# Interface replacements in an antibody Fv against CyaY

The target was the iron donor protein CyaY.

Target sequence: MLDETTFRRESDRALEALKQSLIAAEEESEAFEAEENNGVLNILFEDGTSKFVLTPNTPVRQLWISATSTSFKLEWSESASAFVLPKTGEDLKTLTQRLLREHLNDATITLA

Starting Fv, with the heavy and light chains each numbered sequentially: VH: QITLKESGPTLVKPTQTLTLTCTFSGFFLSRKRMLISWIRQPPGKALEWLASIDVDDEKYYNPSLKSRLTVTKDTSKNQVVLTMTNMDPVDTATYYCARARHGWFRYWGQGTLVTVSS VL: DIQMTQSPSSLSTSVGDRVTITCRASQDISKKLAWYQQKPGKAPKLLIYDRSYLRSGVASRFSGSGSGTDFTFTISSLQPEDVATYFCQQTYSPLATFGQGTKLEIK

Predicted complex (target, then binder):
Amino acid sequence: MLDETTFRRESDRALEALKQSLIAAEEESEAFEAEENNGVLNILFEDGTSKFVLTPNTPVRQLWISATSTSFKLEWSESASAFVLPKTGEDLKTLTQRLLREHLNDATITLA
Amino acid sequence: QITLKESGPTLVKPTQTLTLTCTFSGFFLSRKRMLISWIRQPPGKALEWLASIDVDDEKYYNPSLKSRLTVTKDTSKNQVVLTMTNMDPVDTATYYCARARHGWFRYWGQGTLVTVSS
Amino acid sequence: DIQMTQSPSSLSTSVGDRVTITCRASQDISKKLAWYQQKPGKAPKLLIYDRSYLRSGVASRFSGSGSGTDFTFTISSLQPEDVATYFCQQTYSPLATFGQGTKLEIK
Repeated sequence: MLDETTFRRESDRALEALKQSLIAAEEESEAFEAEENNGVLNILFEDGTSKFVLTPNTPVRQLWISATSTSFKLEWSESASAFVLPKTGEDLKTLTQRLLREHLNDATITLA
Repeated sequence: QITLKESGPTLVKPTQTLTLTCTFSGFFLSRKRMLISWIRQPPGKALEWLASIDVDDEKYYNPSLKSRLTVTKDTSKNQVVLTMTNMDPVDTATYYCARARHGWFRYWGQGTLVTVSS
Repeated sequence: DIQMTQSPSSLSTSVGDRVTITCRASQDISKKLAWYQQKPGKAPKLLIYDRSYLRSGVASRFSGSGSGTDFTFTISSLQPEDVATYFCQQTYSPLATFGQGTKLEIK
């Protein structure tokens, strides 16, 4: 279990990297937009009503993704040196890419 | 492919009102953080932002020019229109329309030179 | 209104040299800075956003750094195609403001 300072550093780093991957992908897709506000990363969709919300939850040392009605809780993996979804082993970027592809019904979406 | 194109008069007399139209394609003005903006550049000088407008008709104006500027949109035509009153020879510049997301201008029109002269 | 002061106003140097251009904001703008390249007769081209991130397709010899009020744009090894005017822009406020520009030439 990470200490609080390390968790905040690693979660900020992971969310910033994801944000930059999303911004790069916006040019190709025109279907979503990344927005960060006070440590919370939003992915806004063109329909104007749906969004994904990505937020650190410091007390439990998890990164949370709210994808419409479903939530995902990623935990730090020391072996991967990354936050991963325990059930699948997906890291933050891989999971977000899968959720975007599912939500937009577009298998070509790629987060680099 | 995303494009923006400026249209309007290239010669305007002092005191007249300038009206410029930006016509864009390859996207719709559908997101709150997407702005269509007008930026001008006098020959050999710095860029000067003039005005921006979003999907909800939220408008932003350069404070030093606000009394002279109006920006409007027609989303059914993919157009944004700038009106600038009381033109003067110092307003001679290339006028650009551009699209911003996140505050930076990723896409620009080619620009149109407007000369203000008797 | 956030003023952006850019220096130098012009610079002449040799192919292969390191180029440094600075931009100072009149207030703290965090990392909210963009850099543009403009060639004669053309619209500006975004190179760098959010201080340090390169737009897709921009050469890796370009970089940006700084924070708060003081920002630096660097070309690690000047190439002939880099002859242009360079502008900074604060992205902190929707009331965009630009630096005065730096004209870069080759000796």

All structures, and every gain, loss or tie described here, were computed rather than measured.

## Heavy-chain loops around target Glu26 to Phe32

The heavy R101Y mutant came out behind the starting design in the prediction. Heavy Arg101, in CDR-H3, had formed salt bridges with target Glu26 and Glu30, and with tyrosine in its place the Fv could not be positioned reliably. The likely cause was the loss of a positive group able to serve neighboring carboxylates.

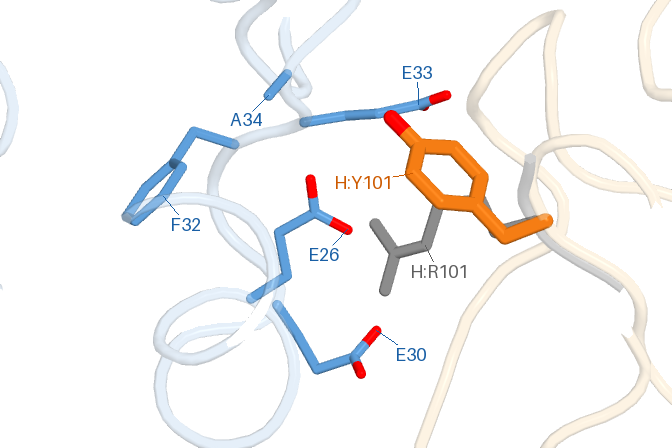
Heavy R101Y laid onto the earlier pose, with the old side chain in gray, the new one in orange, and target Glu26, Glu30, Phe32, Glu33 and Ala34 in blue. Here and below, any dashes link polar atoms that lie close in one sampled model; some don't hold up in repeat predictions, and the text doesn't count them.

Combining heavy R99Y with light R55N also left the design behind the start. Heavy Arg99 in CDR-H3 had paired with target Glu30, whereas light Arg55 in CDR-L2 had only grazed target Glu27. The mutant gave no dependable model of the complex. Removing positive charge opposite an acidic surface was plausibly unfavorable, but the two replacements could not be judged separately.

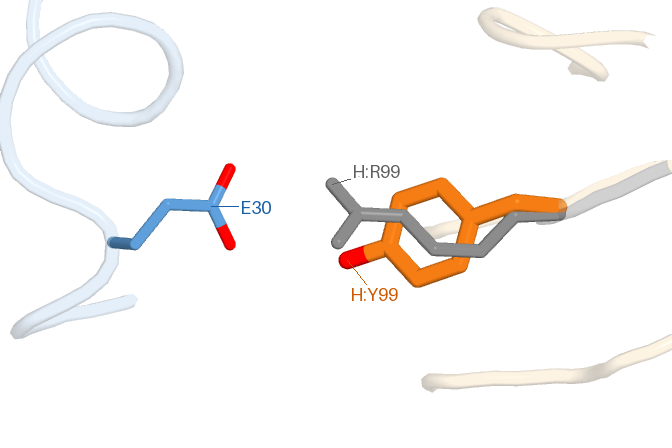
Heavy R99Y laid onto the earlier pose, beside target Glu30.

A mutant carrying heavy R31V and heavy R101G came out behind the start as well. Heavy Arg31, in CDR-H1, had hydrogen-bonded to the backbone of target Glu30, Ala31 and Phe32 and rested against the latter two. Heavy Gly101 had no side chain to maintain the salt bridges of the arginine. The modelled binding mode became uncertain, and either replacement could have been responsible.

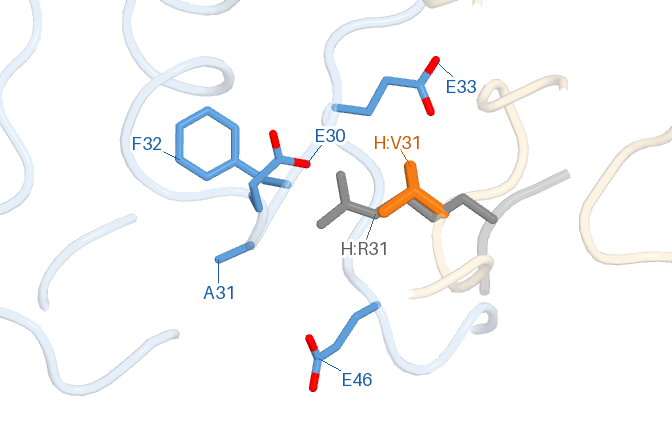
Heavy R31V with target Glu30, Ala31, Phe32, Glu33 and Glu46.

Heavy R31F came out ahead of the start in the prediction and became the running best. The arginine's hydrogen bonds to the target backbone were lost, but phenylalanine kept the packing against target Ala31 and Phe32 and extended it to Glu33, Phe45 and Glu46. Nearby, heavy Ser30 met target Glu46, while heavy Arg101 added packing against target Glu26 and a hydrogen bond to the backbone of target Phe32. This partly hydrophobic patch appeared to suit a broad aromatic ring better than a flexible cation.

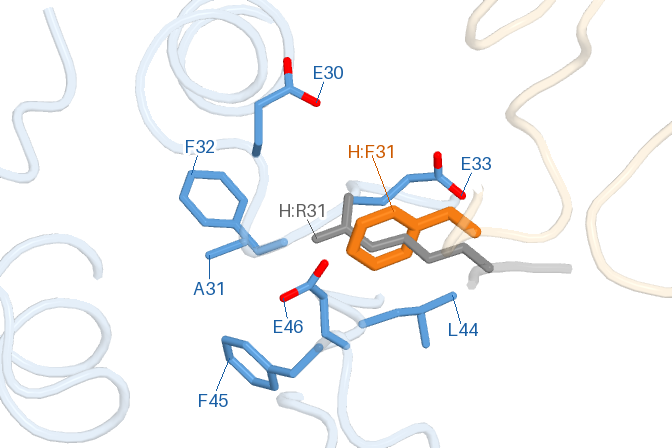
Heavy R31F with target Glu30 to Glu33 and Leu44 to Glu46.

## The light chain along the target helix

With light Y53L, the design fell behind the running best, which now carried heavy Phe31. Light Tyr53, in CDR-L2, had hydrogen-bonded to target Glu16 and lain against target Gln20, whereas leucine made no persistent contact. The shorter, nonpolar side chain presumably lacked both the reach and the hydroxyl needed on this polar stretch of helix. Heavy Phe31 gained contact with target Leu44, which did not make up the difference.

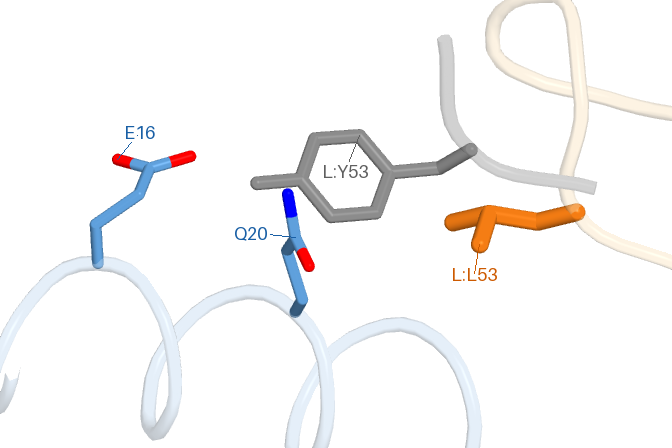
Light Y53L with target Glu16 and Gln20.

The framework replacement light Y49S came out about level with the running best and was not kept. Light Tyr49 had rested on target Ile23, and serine gave up that contact. Elsewhere, light Arg55 formed a salt bridge with target Glu27 and heavy Phe31 reached target Leu44. These additions may have offset the lost packing.

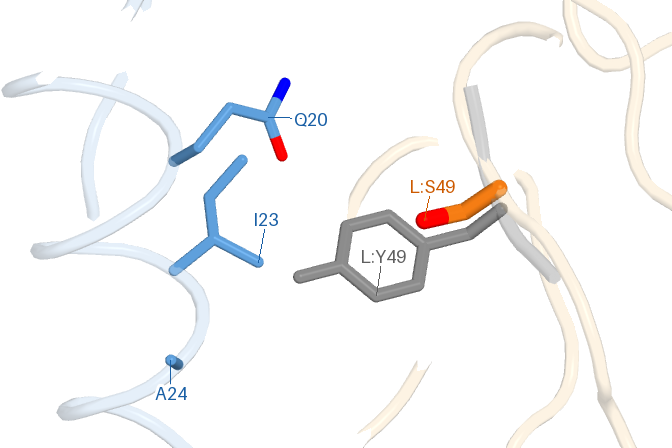
Light Y49S with target Gln20, Ile23 and Ala24.

## CDR-H1 and the base of CDR-H3

Heavy F31K put the design far behind the running best in the prediction. It removed the ring that had covered target Ala31, Phe32, Glu33, Phe45 and Glu46, and no trustworthy placement of the Fv remained. Both lysine and arginine thus fared worse than phenylalanine here, suggesting that packing mattered more than positive charge despite the surrounding glutamates.

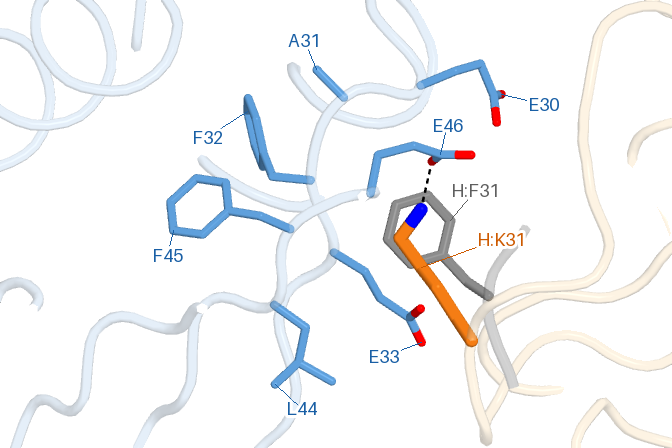
Heavy F31K with target Glu30 to Glu33 and Leu44 to Glu46.

The heavy Y107F mutant roughly tied with the running best and was set aside. Heavy Tyr107, at the end of CDR-H3, had only brushed target Glu27, and phenylalanine had no lasting contact with the target. Heavy Phe31 also lost its packing against target Ala31. The tyrosine hydroxyl seemed to contribute little at this peripheral position.

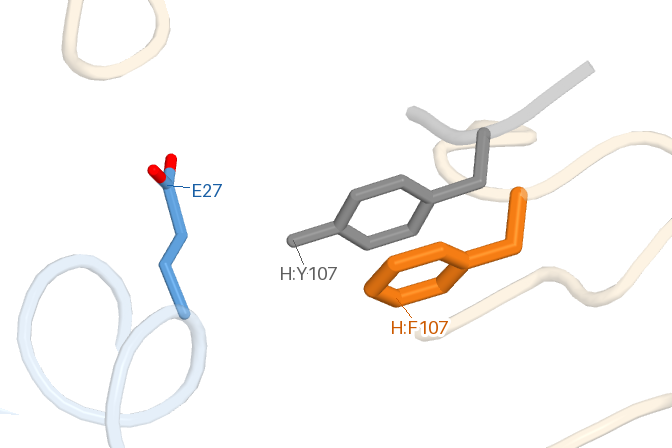
Heavy Y107F with target Glu27.

Heavy R33W also finished about even with the running best and was not carried forward. Heavy Arg33, in CDR-H1, had lain against target Glu33 and Glu35. In a shifted pose, tryptophan spread over target Glu30 to Glu33 and Leu44 to Glu46. Heavy Lys32 now touched target Glu46, heavy Arg101 hydrogen-bonded to the backbone of target Ser29, and light Arg55 paired with target Glu27. However, heavy Phe31 lost target Ala31, Phe32 and Glu33. The new ring had largely taken over surface that was already covered, which could explain the lack of a net gain.

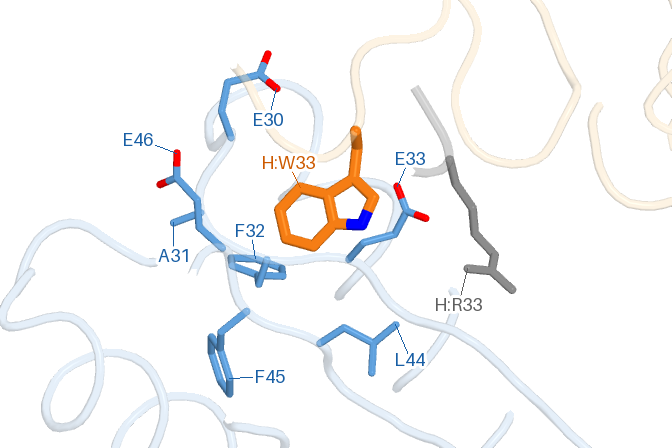
Heavy R33W, with the old binder laid onto the new pose, beside target Glu30 to Glu33 and Leu44 to Glu46.

## Around target Gln20 and Ile23

Light Y49F came out behind the running best in the prediction. Tyrosine had packed against target Ile23 alone, while phenylalanine also reached target Ala24 and Glu27, and heavy Phe31 picked up target Leu44. These contacts did not explain the result. Nor did a simple need for the tyrosine hydroxyl, since serine had been tolerated without any steady contact.

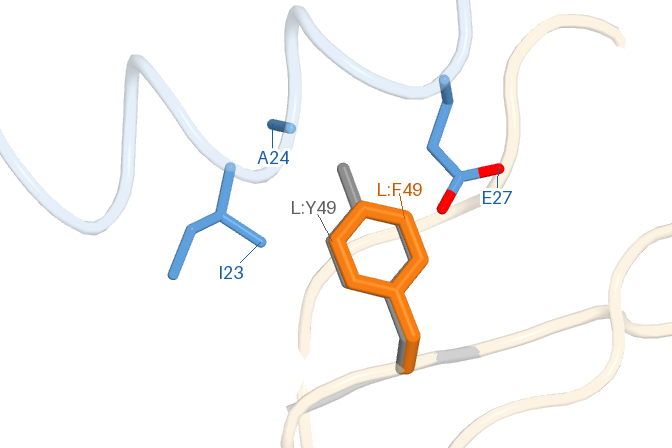
Light Y49F, with the old binder laid onto the new pose, beside target Ile23, Ala24 and Glu27.

The heavy H102F mutant fell far behind the running best. Heavy His102, in CDR-H3, had nestled among target Ile23, Glu26 and Glu33 and hydrogen-bonded to Glu26. With phenylalanine, the prediction did not settle on a reliable complex. Phenylalanine is aromatic but somewhat larger and has no ring nitrogen, so it may have crowded the site or left a covered carboxylate without a partner.

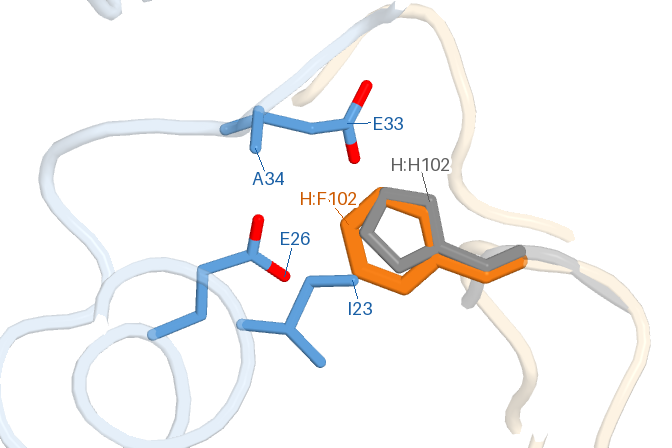
Heavy H102F laid onto the earlier pose, beside target Ile23, Glu26, Glu33 and Ala34.

Light D50G likewise came out behind by a wide margin. In the running best, light Asp50 of CDR-L2 hydrogen-bonded to target Gln20 while sitting near the like charge of target Glu16. Glycine would have relieved that repulsion, yet the mutant could not be placed with confidence. The hydrogen bond may have outweighed the repulsion, or glycine may have made the loop too flexible.

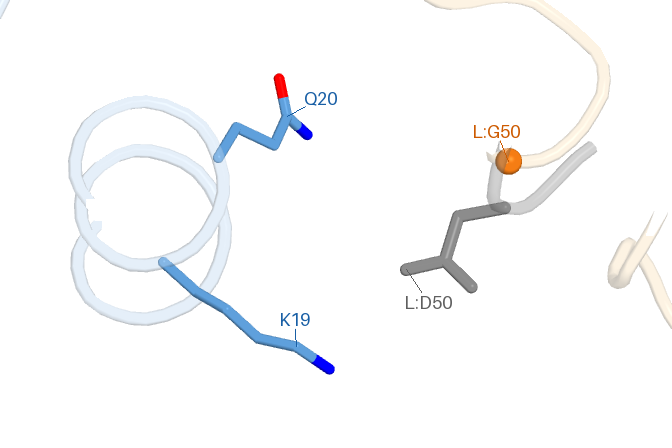
Light D50G with target Lys19 and Gln20.

## Heavy-chain loops and the target glutamates

Heavy R33S came out ahead in the prediction and joined heavy R31F in the running best. Arginine had leaned on target Glu33 and Glu35 without forming a salt bridge in the heavy Phe31 background, whereas serine hydrogen-bonded to target Glu33. A small polar side chain appeared to fit beside this strand without competing with heavy Phe31, as tryptophan had. Heavy Phe31 also reached target Leu44, although that contact had arisen in level and trailing mutants too.

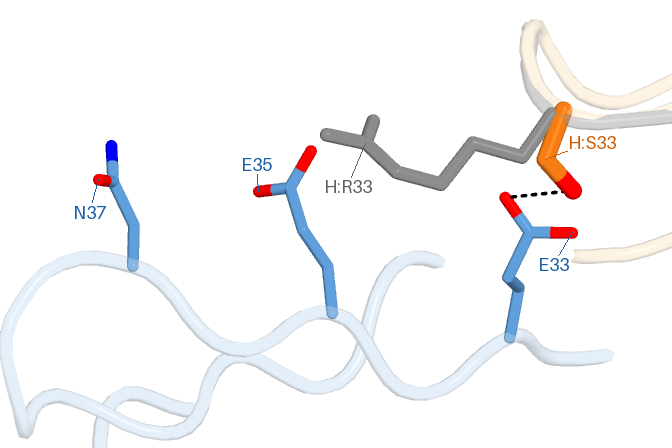
Heavy R33S with target Glu33, Glu35 and Asn37.

Against this new running best, heavy R99K came out behind. Lysine preserved the salt bridge to target Glu30, and heavy Arg101 gained a hydrogen bond to the backbone of target Glu26, so the contacts offered no clear explanation. Arginine's planar guanidinium group may simply have engaged the carboxylate with better geometry.

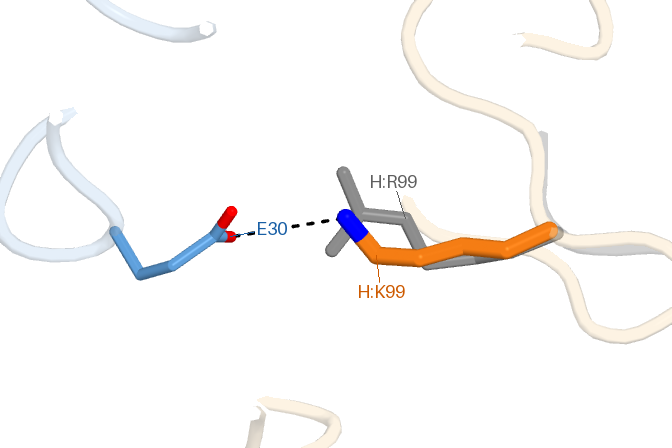
Heavy R99K with target Glu30.

Heavy R101K also landed behind the running best. Heavy Arg101 had by then bridged target Glu26, Glu30 and Glu33, packed against Glu26, and hydrogen-bonded to the backbone of target Phe32. Lysine retained only the salt bridge to target Glu26. Together with the tyrosine mutant, this suggested that the site favored both a positive charge and arginine's ability to donate hydrogen bonds in several directions.

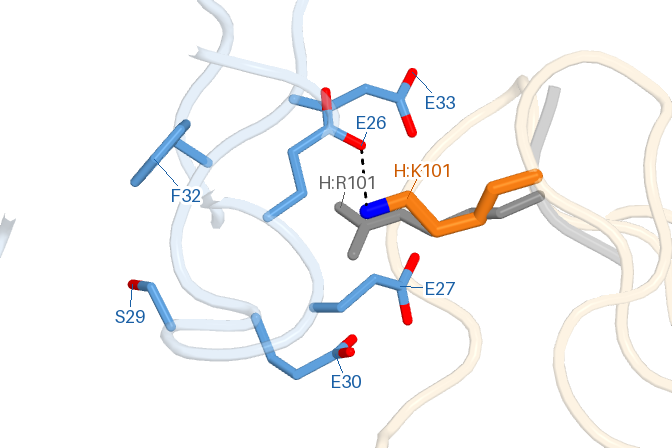
Heavy R101K with target Glu26, Glu27, Ser29, Glu30, Phe32 and Glu33.

The mutant combining heavy F28K and heavy R106N came out ahead in the prediction and became the running best. Neither phenylalanine nor lysine at heavy position 28, in CDR-H1, held a steady contact with the target. Heavy Arg106, in CDR-H3, had packed against target Glu27 and formed a salt bridge with it, while asparagine scarcely reached that residue. The contacts therefore did not account for the gain, and neither replacement could be credited alone.

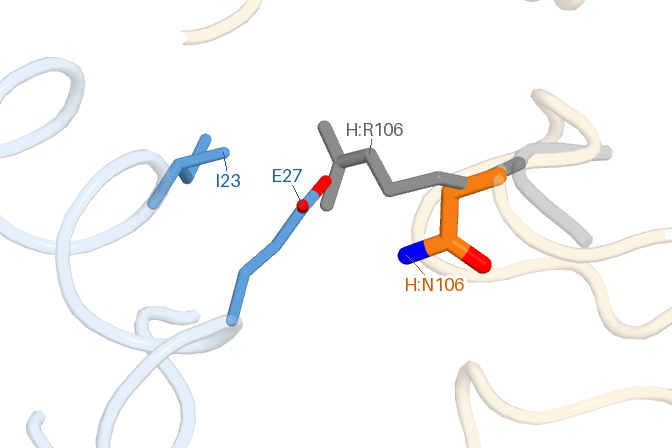
Heavy R106N with target Ile23 and Glu27.

## The interface as a whole

The best design overall carried heavy F28K, R31F, R33S and R106N with an unchanged light chain. It came out far ahead of the start in the prediction, and its interface was modelled with confidence.

Final sequence: VH: QITLKESGPTLVKPTQTLTLTCTFSGFKLSFKSMLISWIRQPPGKALEWLASIDVDDEKYYNPSLKSRLTVTKDTSKNQVVLTMTNMDPVDTATYYCARARHGWFNYWGQGTLVTVSS VL: DIQMTQSPSSLSTSVGDRVTITCRASQDISKKLAWYQQKPGKAPKLLIYDRSYLRSGVASRFSGSGSGTDFTFTISSLQPEDVATYFCQQTYSPLATFGQGTKLEIK

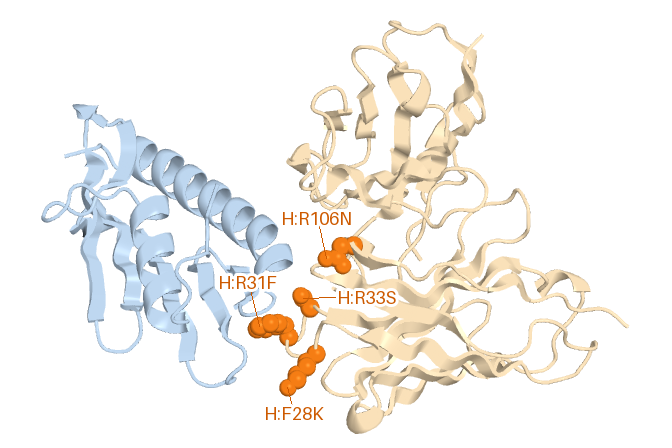
The final complex, with the target in pale blue, the binder in pale orange, and side chains that differ from the start as orange spheres.

On the target strands, the predictions favored an aromatic ring at heavy position 31, covering target Ala31 to Glu33 and Leu44 to Glu46, with a small hydrogen-bonding residue at heavy position 33. The acidic cluster of target Glu26, Glu30 and Glu33 was best served by arginines at heavy positions 99 and 101 and by the polar ring of heavy His102. Along the helix, light Asp50 and Tyr53 were the preferred partners for target Gln20. Heavy Trp104, which was never varied, and light Tyr49 covered target Ile23. Target Glu27 did not appear to require heavy Arg106, and paired with light Arg55 in the final model.

The predictions disfavored lysine at heavy position 31, lysine as a stand-in for heavy Arg99 or Arg101, and phenylalanine at light position 49. They also disfavored removing the polar groups of heavy His102, light Asp50 or light Tyr53. Overall, they favored side chains matched to each local patch over simply adding bulk or setting positive charge against every glutamate.